Mutating a minibinder against an SCP2 sterol-binding domain

The surface this binder covers is mostly helical and rich in nonpolar side chains, with a few polar and charged groups among them. It belongs to an SCP2 sterol-binding domain-containing protein from a Bacteroidota bacterium.

Target sequence: MSYLWHMTLEEIQQAISERVARASDLRASVKFVLDGDKIIHVDTHQIPPKLSNEDKPADCTVRLSSDVFSDIISGRTSAATAFMFGKIKIEGNMSVALAISRLL

Starting minibinder, 90 residues: EEEDSDELRKAFGRLKFLVKEFIEEAEEEEEEGEDEEEEKIRIFFLYFLIEAARDLIAIIREESDDDDENKEIIEEIKELIKELIKEFLN

Structure prediction before any mutation:
Amino acid sequence: MSYLWHMTLEEIQQAISERVARASDLRASVKFVLDGDKIIHVDTHQIPPKLSNEDKPADCTVRLSSDVFSDIISGRTSAATAFMFGKIKIEGNMSVALAISRLL
Amino acid sequence: EEEDSDELRKAFGRLKFLVKEFIEEAEEEEEEGEDEEEEKIRIFFLYFLIEAARDLIAIIREESDDDDENKEIIEEIKELIKELIKEFLN
């Protein structure tokens, strides 16, 4: 079998880091919960933005599978379509979730 | 068939909910004003909703058996898009 097309947690975290580093105006925190137990906490209240794997409070919590995240990042699906069909769960400030997805 | 229709109805319900939230947020921001970052998020939310609405119409058309209910759902989605565009132009 050739290489699987799924991203690892480290690859997902790197992709997020690269994209949010270009953000200049966003001041918020988002916690991605991947596959129910993998945490990527993104804090843009500071420059440069801080990413960690700590399960800390955030303005918004976004729950999805790592496969869905990989599909969105790669352009195989849209975040809008994934949300409409229930593949993304959002808790907290929806505007923060949208601000972060804009960068992805 | 019935399972697919149920999922489309649920997706449409989620779309309607988000459009309502968008309009309510836009009305609050008009009264209080918004900074540059808030404006960028609101504009992105508009495009996010339009994309979702267009995708849903496309899915229904691919699955459509010319059912009157599906035609009504498409017309409702078109009205939601018109409302969203109206908010953007204001």

At the start, binder helix 1 lies against target F83, M84 and F85. Helix 2 reaches from that patch across target L98 to R102 and D25. Each round tests a mutation on the baseline, the best design so far. All structures and outcomes here come from computation, and none has been measured.

Round 1. What does I41A do in binder helix 2?

Prediction: It is deleterious. Binder I41 rests against target S95 and A99, and with alanine there the binder cannot be placed reliably. A lone methyl group probably fills too little of the space between the helices.

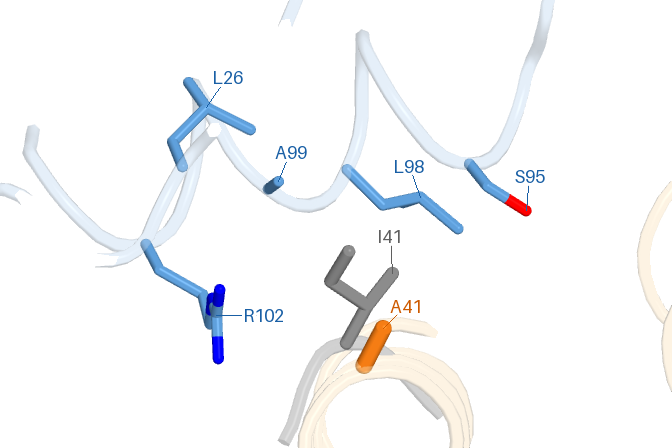
Binder mutation I41A, with the old side chain gray, the new one orange, and target L26, S95, L98, A99 and R102 blue. Only one of the repeated predictions is pictured each time, with dashes for its possible hydrogen bonds; the text follows the consensus of the predictions, so the two can differ.

Round 2. How does E51L, also in helix 2, fare?

Prediction: This mutation is deleterious. Binder E51 only grazes target S78, yet the leucine variant has no dependable binding pose. So faint a contact does not explain the result.

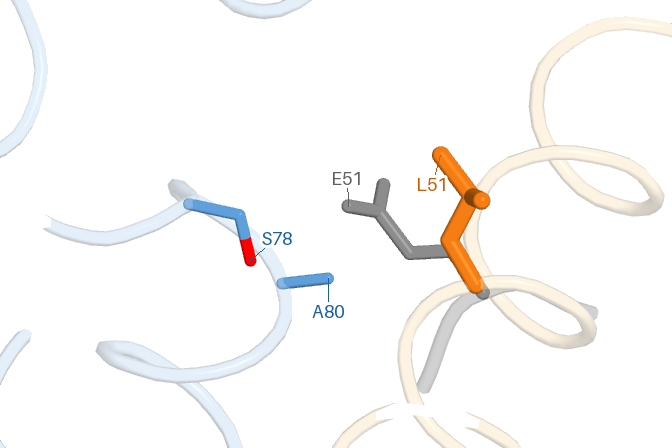
Binder mutation E51L beside target S78 and A80.

Round 3. What follows from F44Y in helix 2?

Prediction: The change is beneficial, and F44Y enters the baseline. Binder F44 lies against target L98, S101 and R102, whereas tyrosine meets target A99 and R102. Binder E51 also gains contact with target A80, while binder I41 leaves target A99 and a close approach of like charges, binder E37 and target D25, disappears. A ring with a polar tip may suit this border between nonpolar and charged surface.

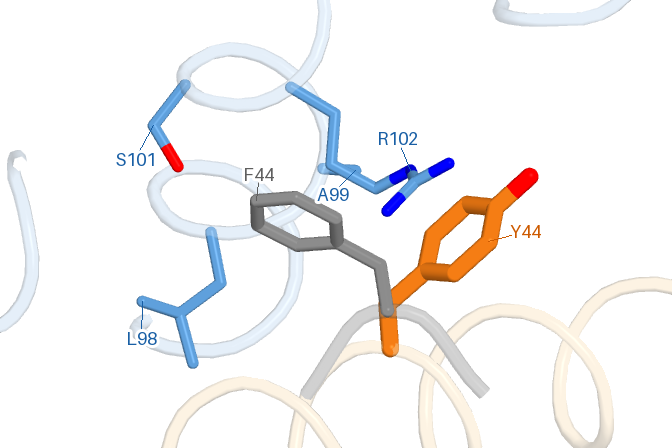
Binder mutation F44Y with target L98, A99, S101 and R102.

Round 4. What is the effect of E25T in binder helix 1?

Prediction: The effect is neutral, so the baseline stands. Binder E25 hydrogen-bonds to target S95, which the shorter threonine hardly reaches. A new hydrogen bond from binder K40 to the backbone of target D25 may offset the loss.

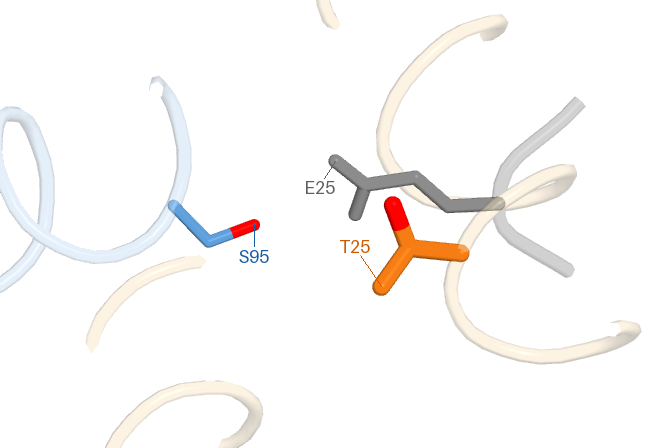
Binder mutation E25T near target S95.

Round 5. How does the design respond to F48L in helix 2?

Prediction: F48L is strongly deleterious. Binder F48 nestles among target A79, A80, F83 and L98, bridging two helices, and the variant yields no trustworthy complex. Leucine is also hydrophobic, which suggests that the size and flat shape of the ring matter here.

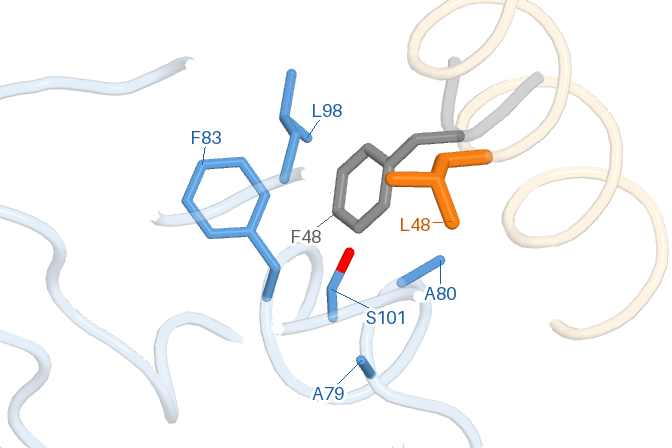
Binder mutation F48L among target A79, A80, F83, L98 and S101.

Round 6. What happens with K40V in helix 2?

Prediction: It is beneficial and joins F44Y in the baseline. Binder K40, salt-bridged to target D25 in the starting design, only brushes it going into this round. Valine sits against both target D25 and L26. Binder Y44, F48 and L56 gain contacts with target A23, S101 and M84, respectively. A compact side chain seems to let the helix settle closer to the target loop.

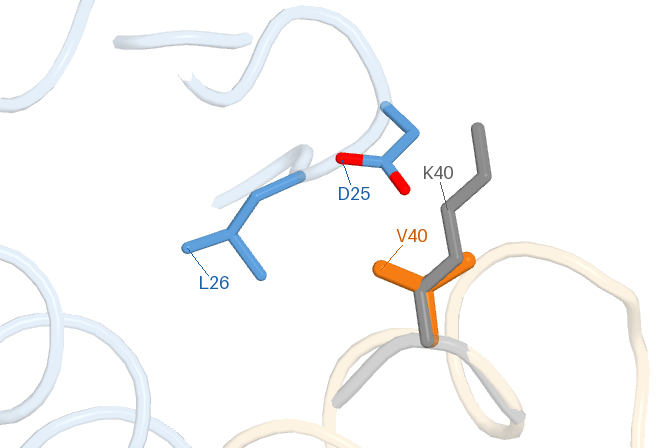
Binder mutation K40V by target D25 and L26, with the old binder superimposed on the new pose.

Round 7. Where does A52G in helix 2 leave the design?

Prediction: The mutation is neutral and is not kept. Binder A52 leans on target M84, while glycine only skims target A80 and M84. Binder L56 also loses touch with target M84. The alanine methyl group apparently contributes little.

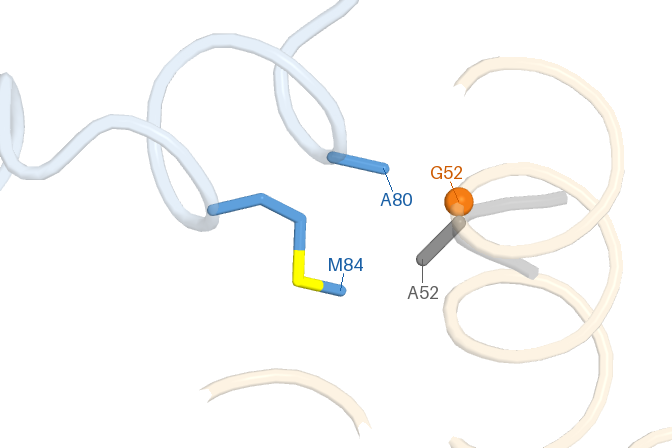
Binder mutation A52G opposite target A80 and M84.

Round 8. What comes of Y44K in helix 2?

Prediction: Lysine is deleterious here. In the current baseline, binder Y44 fits among target A23, L26, A99 and L103 and hydrogen-bonds to target D25. Lysine forms a salt bridge with that aspartate and still meets target L26 and A99, but gives up A23 and L103. Binder F48 also parts from target S101. The charge pair probably cannot repay the lost packing of the ring.

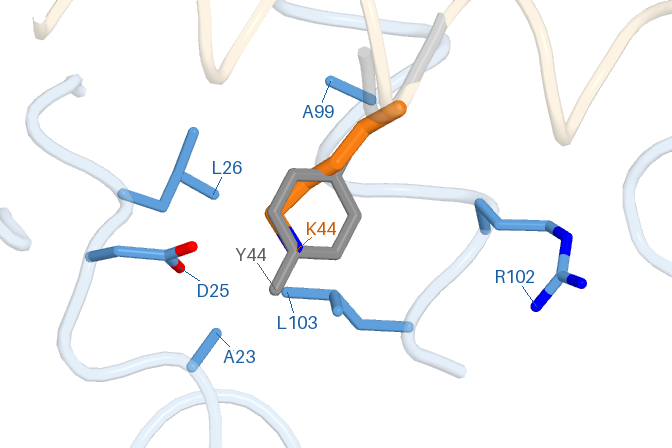
Binder mutation Y44K with target A23, D25, L26, A99, R102 and L103.

Round 9. How does E37N in helix 2 compare with the baseline?

Prediction: It comes out neutral, and binder E37 stays. Both side chains lie against target R27, and asparagine adds a hydrogen bond to its backbone, while binder L56 loses target M84. A hydrogen bond at the rim may gain little because water can satisfy the same groups.

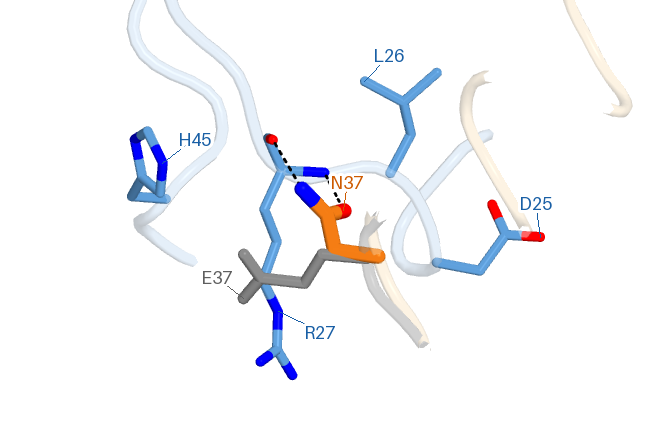
Binder mutation E37N near target D25, L26, R27 and H45.

Round 10. What does D55E do in helix 2?

Prediction: The swap is neutral and is not adopted. Aspartate and glutamate both hydrogen-bond to target S78 and T81. These target residues appear able to meet a carboxylate on either length of side chain.

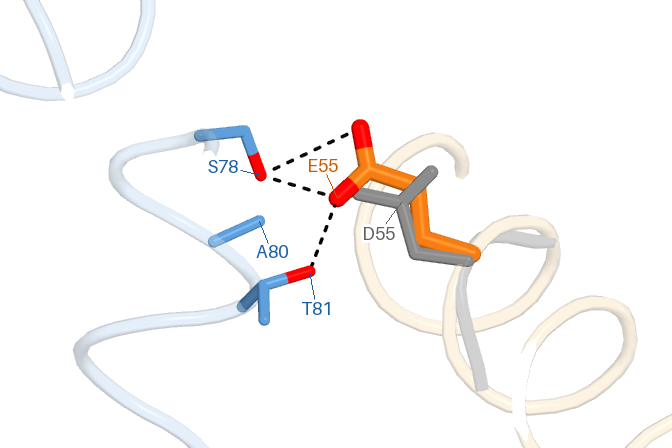
Binder mutation D55E beside target S78, A80 and T81.

Round 11. How does L15N in helix 1 fare?

Prediction: It is strongly deleterious. Binder L15 makes only glancing contact with target M84 in this baseline, yet the variant cannot be positioned with confidence. That contact alone does not account for so large an effect. One possibility is that leucine supports the binder's own helix packing, a job for which polar asparagine is poorly suited.

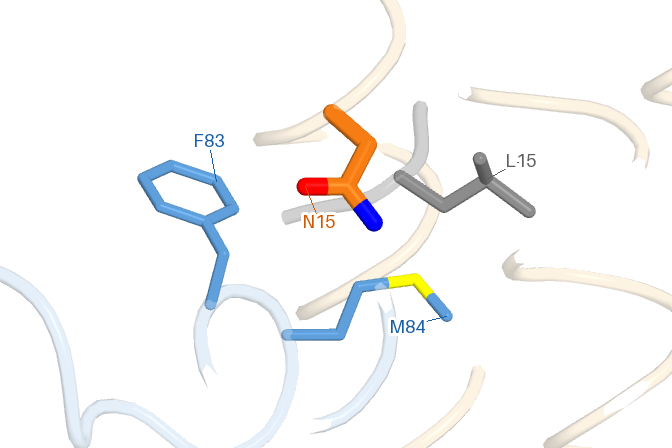
Binder mutation L15N by target F83 and M84, with the variant superimposed on the earlier design's pose.

Round 12. What is the effect of F17Y in helix 1?

Prediction: Adding this hydroxyl is neutral, and the baseline is unchanged. Binder F17 scarcely reaches target M94, and tyrosine has no consistent partner on the target. Binder L56 loses target M84 as well. Position 17 seems too peripheral for the hydroxyl to matter.

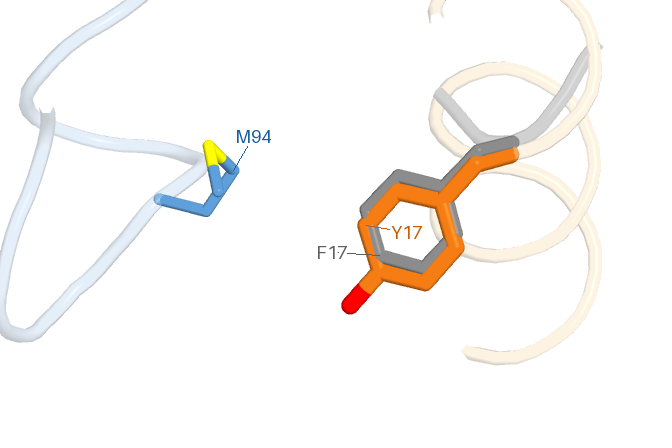
Binder mutation F17Y near target M94.

Round 13. What follows from E7A in helix 1?

Prediction: The outcome is neutral, so binder E7 remains. Glutamate and alanine both touch target F85, although binder L56 again slips off target M84. The contact with the target's ring probably needs only the carbons nearest the backbone, and not the charge.

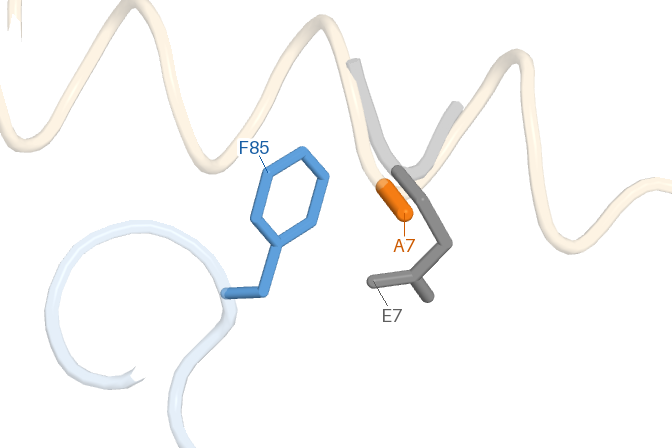
Binder mutation E7A against target F85.

Round 14. How does the design respond to V40R in helix 2?

Prediction: V40R is deleterious. Arginine keeps valine's contact with target D25 and hydrogen-bonds to its backbone, but no longer meets target L26. Binder Y44 loses target A23 and binder F48 loses target S101, both contacts that arrived with valine. Like the original lysine, a long cationic side chain appears to fit this loop less snugly.

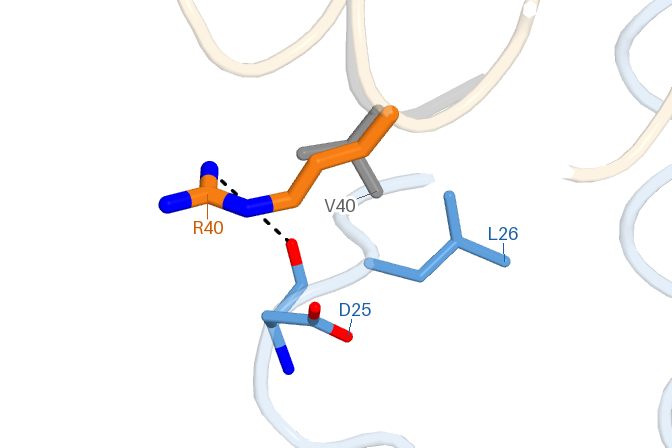
Binder mutation V40R beside target D25 and L26.

Round 15. What happens with L8W in helix 1?

Prediction: The substitution is deleterious. Leucine and tryptophan both lie on target F85, so the differences show up elsewhere. Binder L18 trades target M94 and L98 for M84, and binder E25 loses its hydrogen bond to target S95. Binder Y44 and A52 pick up target R102 and A80, respectively. The bulky indole may shift helix 1, costing more than the new contacts return.

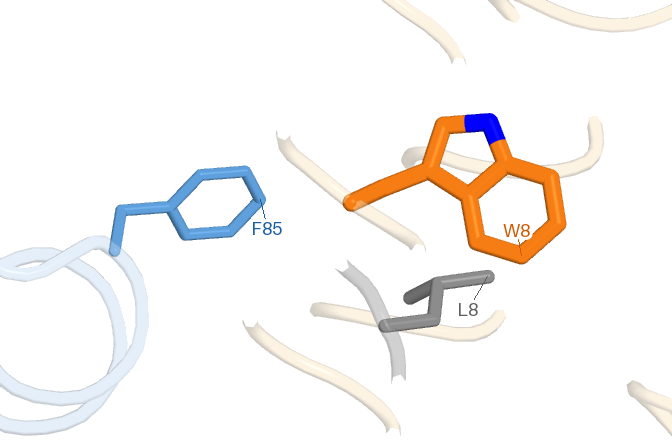
Binder mutation L8W against target F85.

Round 16. What comes of E51H in helix 2?

Prediction: Histidine is strongly deleterious. By now binder E51 rests on target A80 and forms a salt bridge with target R102, whereas histidine holds no lasting contact. Binder Y44 gains target R102, and binder L56 loses target M84. Losing the charge pair is a plausible cause, but E51L is also deleterious on a baseline without that bridge, so it may be only part of the reason.

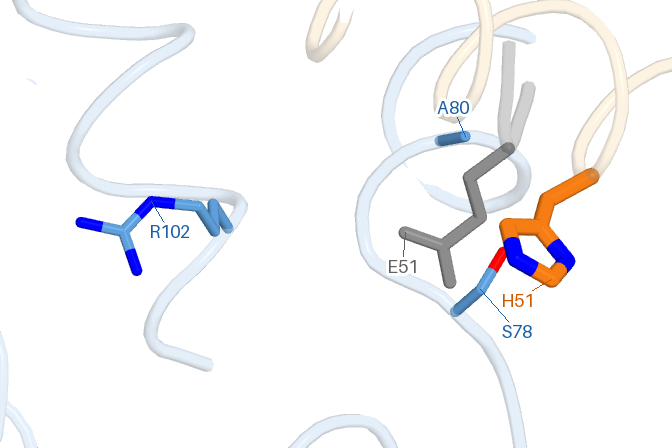
Binder mutation E51H with target S78, A80 and R102.

Round 17. Where does Y44I in helix 2 leave the design?

Prediction: This change is strongly deleterious. Isoleucine touches target L98 and R102, abandoning the tyrosine's contacts with target A23, L26, A99 and L103 and its hydrogen bond to target D25. Binder V40, F48 and L56 lose target L26, S101 and M84, respectively. The short, branched side chain probably cannot span the gap to the target loop. Lysine does reach the loop, which may explain its smaller penalty.

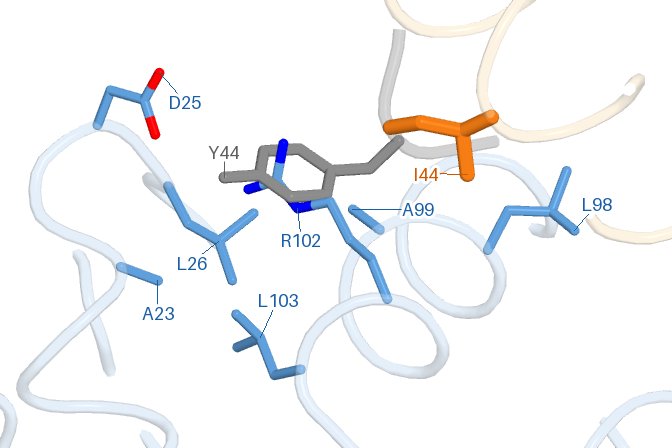
Binder mutation Y44I among target A23, D25, L26, L98, A99, R102 and L103.

Round 18. What does F45V do in helix 2?

Prediction: It is beneficial and is carried into the baseline. Valine keeps the phenylalanine's contacts with target S95 and L98 and adds target A99. Binder Y44 gains target R102, while binder L56 loses target M84. A smaller hydrophobic group may nest more easily against this target helix.

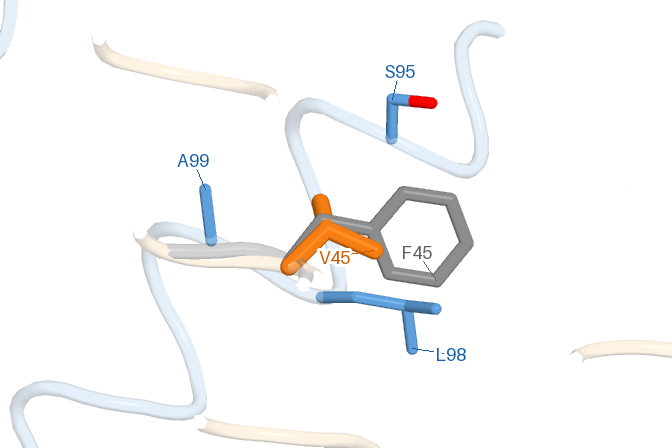
Binder mutation F45V with target S95, L98 and A99.

The best design overall is F44Y+K40V+F45V. It is predicted to be far better than the start, and its interface is modelled with confidence.

Final sequence: EEEDSDELRKAFGRLKFLVKEFIEEAEEEEEEGEDEEEEVIRIYVLYFLIEAARDLIAIIREESDDDDENKEIIEEIKELIKELIKEFLN

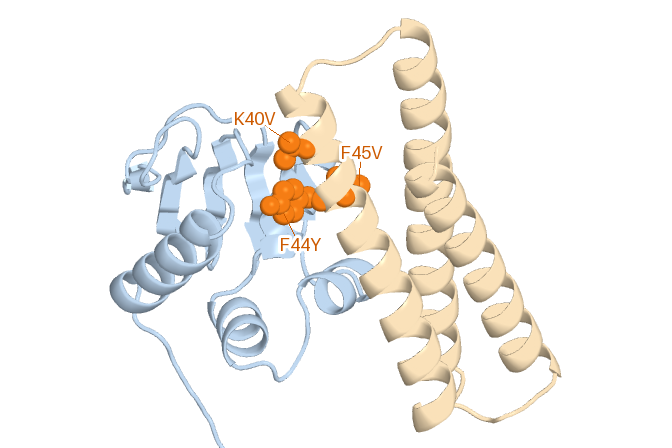
The whole final complex, with the target pale blue, the binder pale orange and the side chains that differ from the start as orange spheres.

Against this target, the predictions favor a helix 2 that sets two aromatic residues beside compact hydrophobic ones. Binder F48 bridges the target helices bearing A80 and L98. Binder position 44 does best with tyrosine, which spans from target A99 and L103 to the loop and hydrogen-bonds to target D25. Valine is preferred at binder positions 40 and 45, and isoleucine over alanine at 41.

Among polar contacts, the predictions favor glutamate at binder position 51, facing target R102, and accept either acid at binder position 55, facing target S78 and T81. On binder helix 1, they favor leucine at positions 8 and 15, against target F85 and M84. Binder positions 7, 17, 25, 37 and 52 each tolerate the one substitution tried.

The binder changes predicted to be worth avoiding are long cationic side chains at 40, lysine or isoleucine in place of the ring at 44, leucine at 48, leucine or histidine at 51, tryptophan at 8 and asparagine at 15. Around the target's D25 loop, an added hydrogen bond or salt bridge does not appear to make up for lost packing.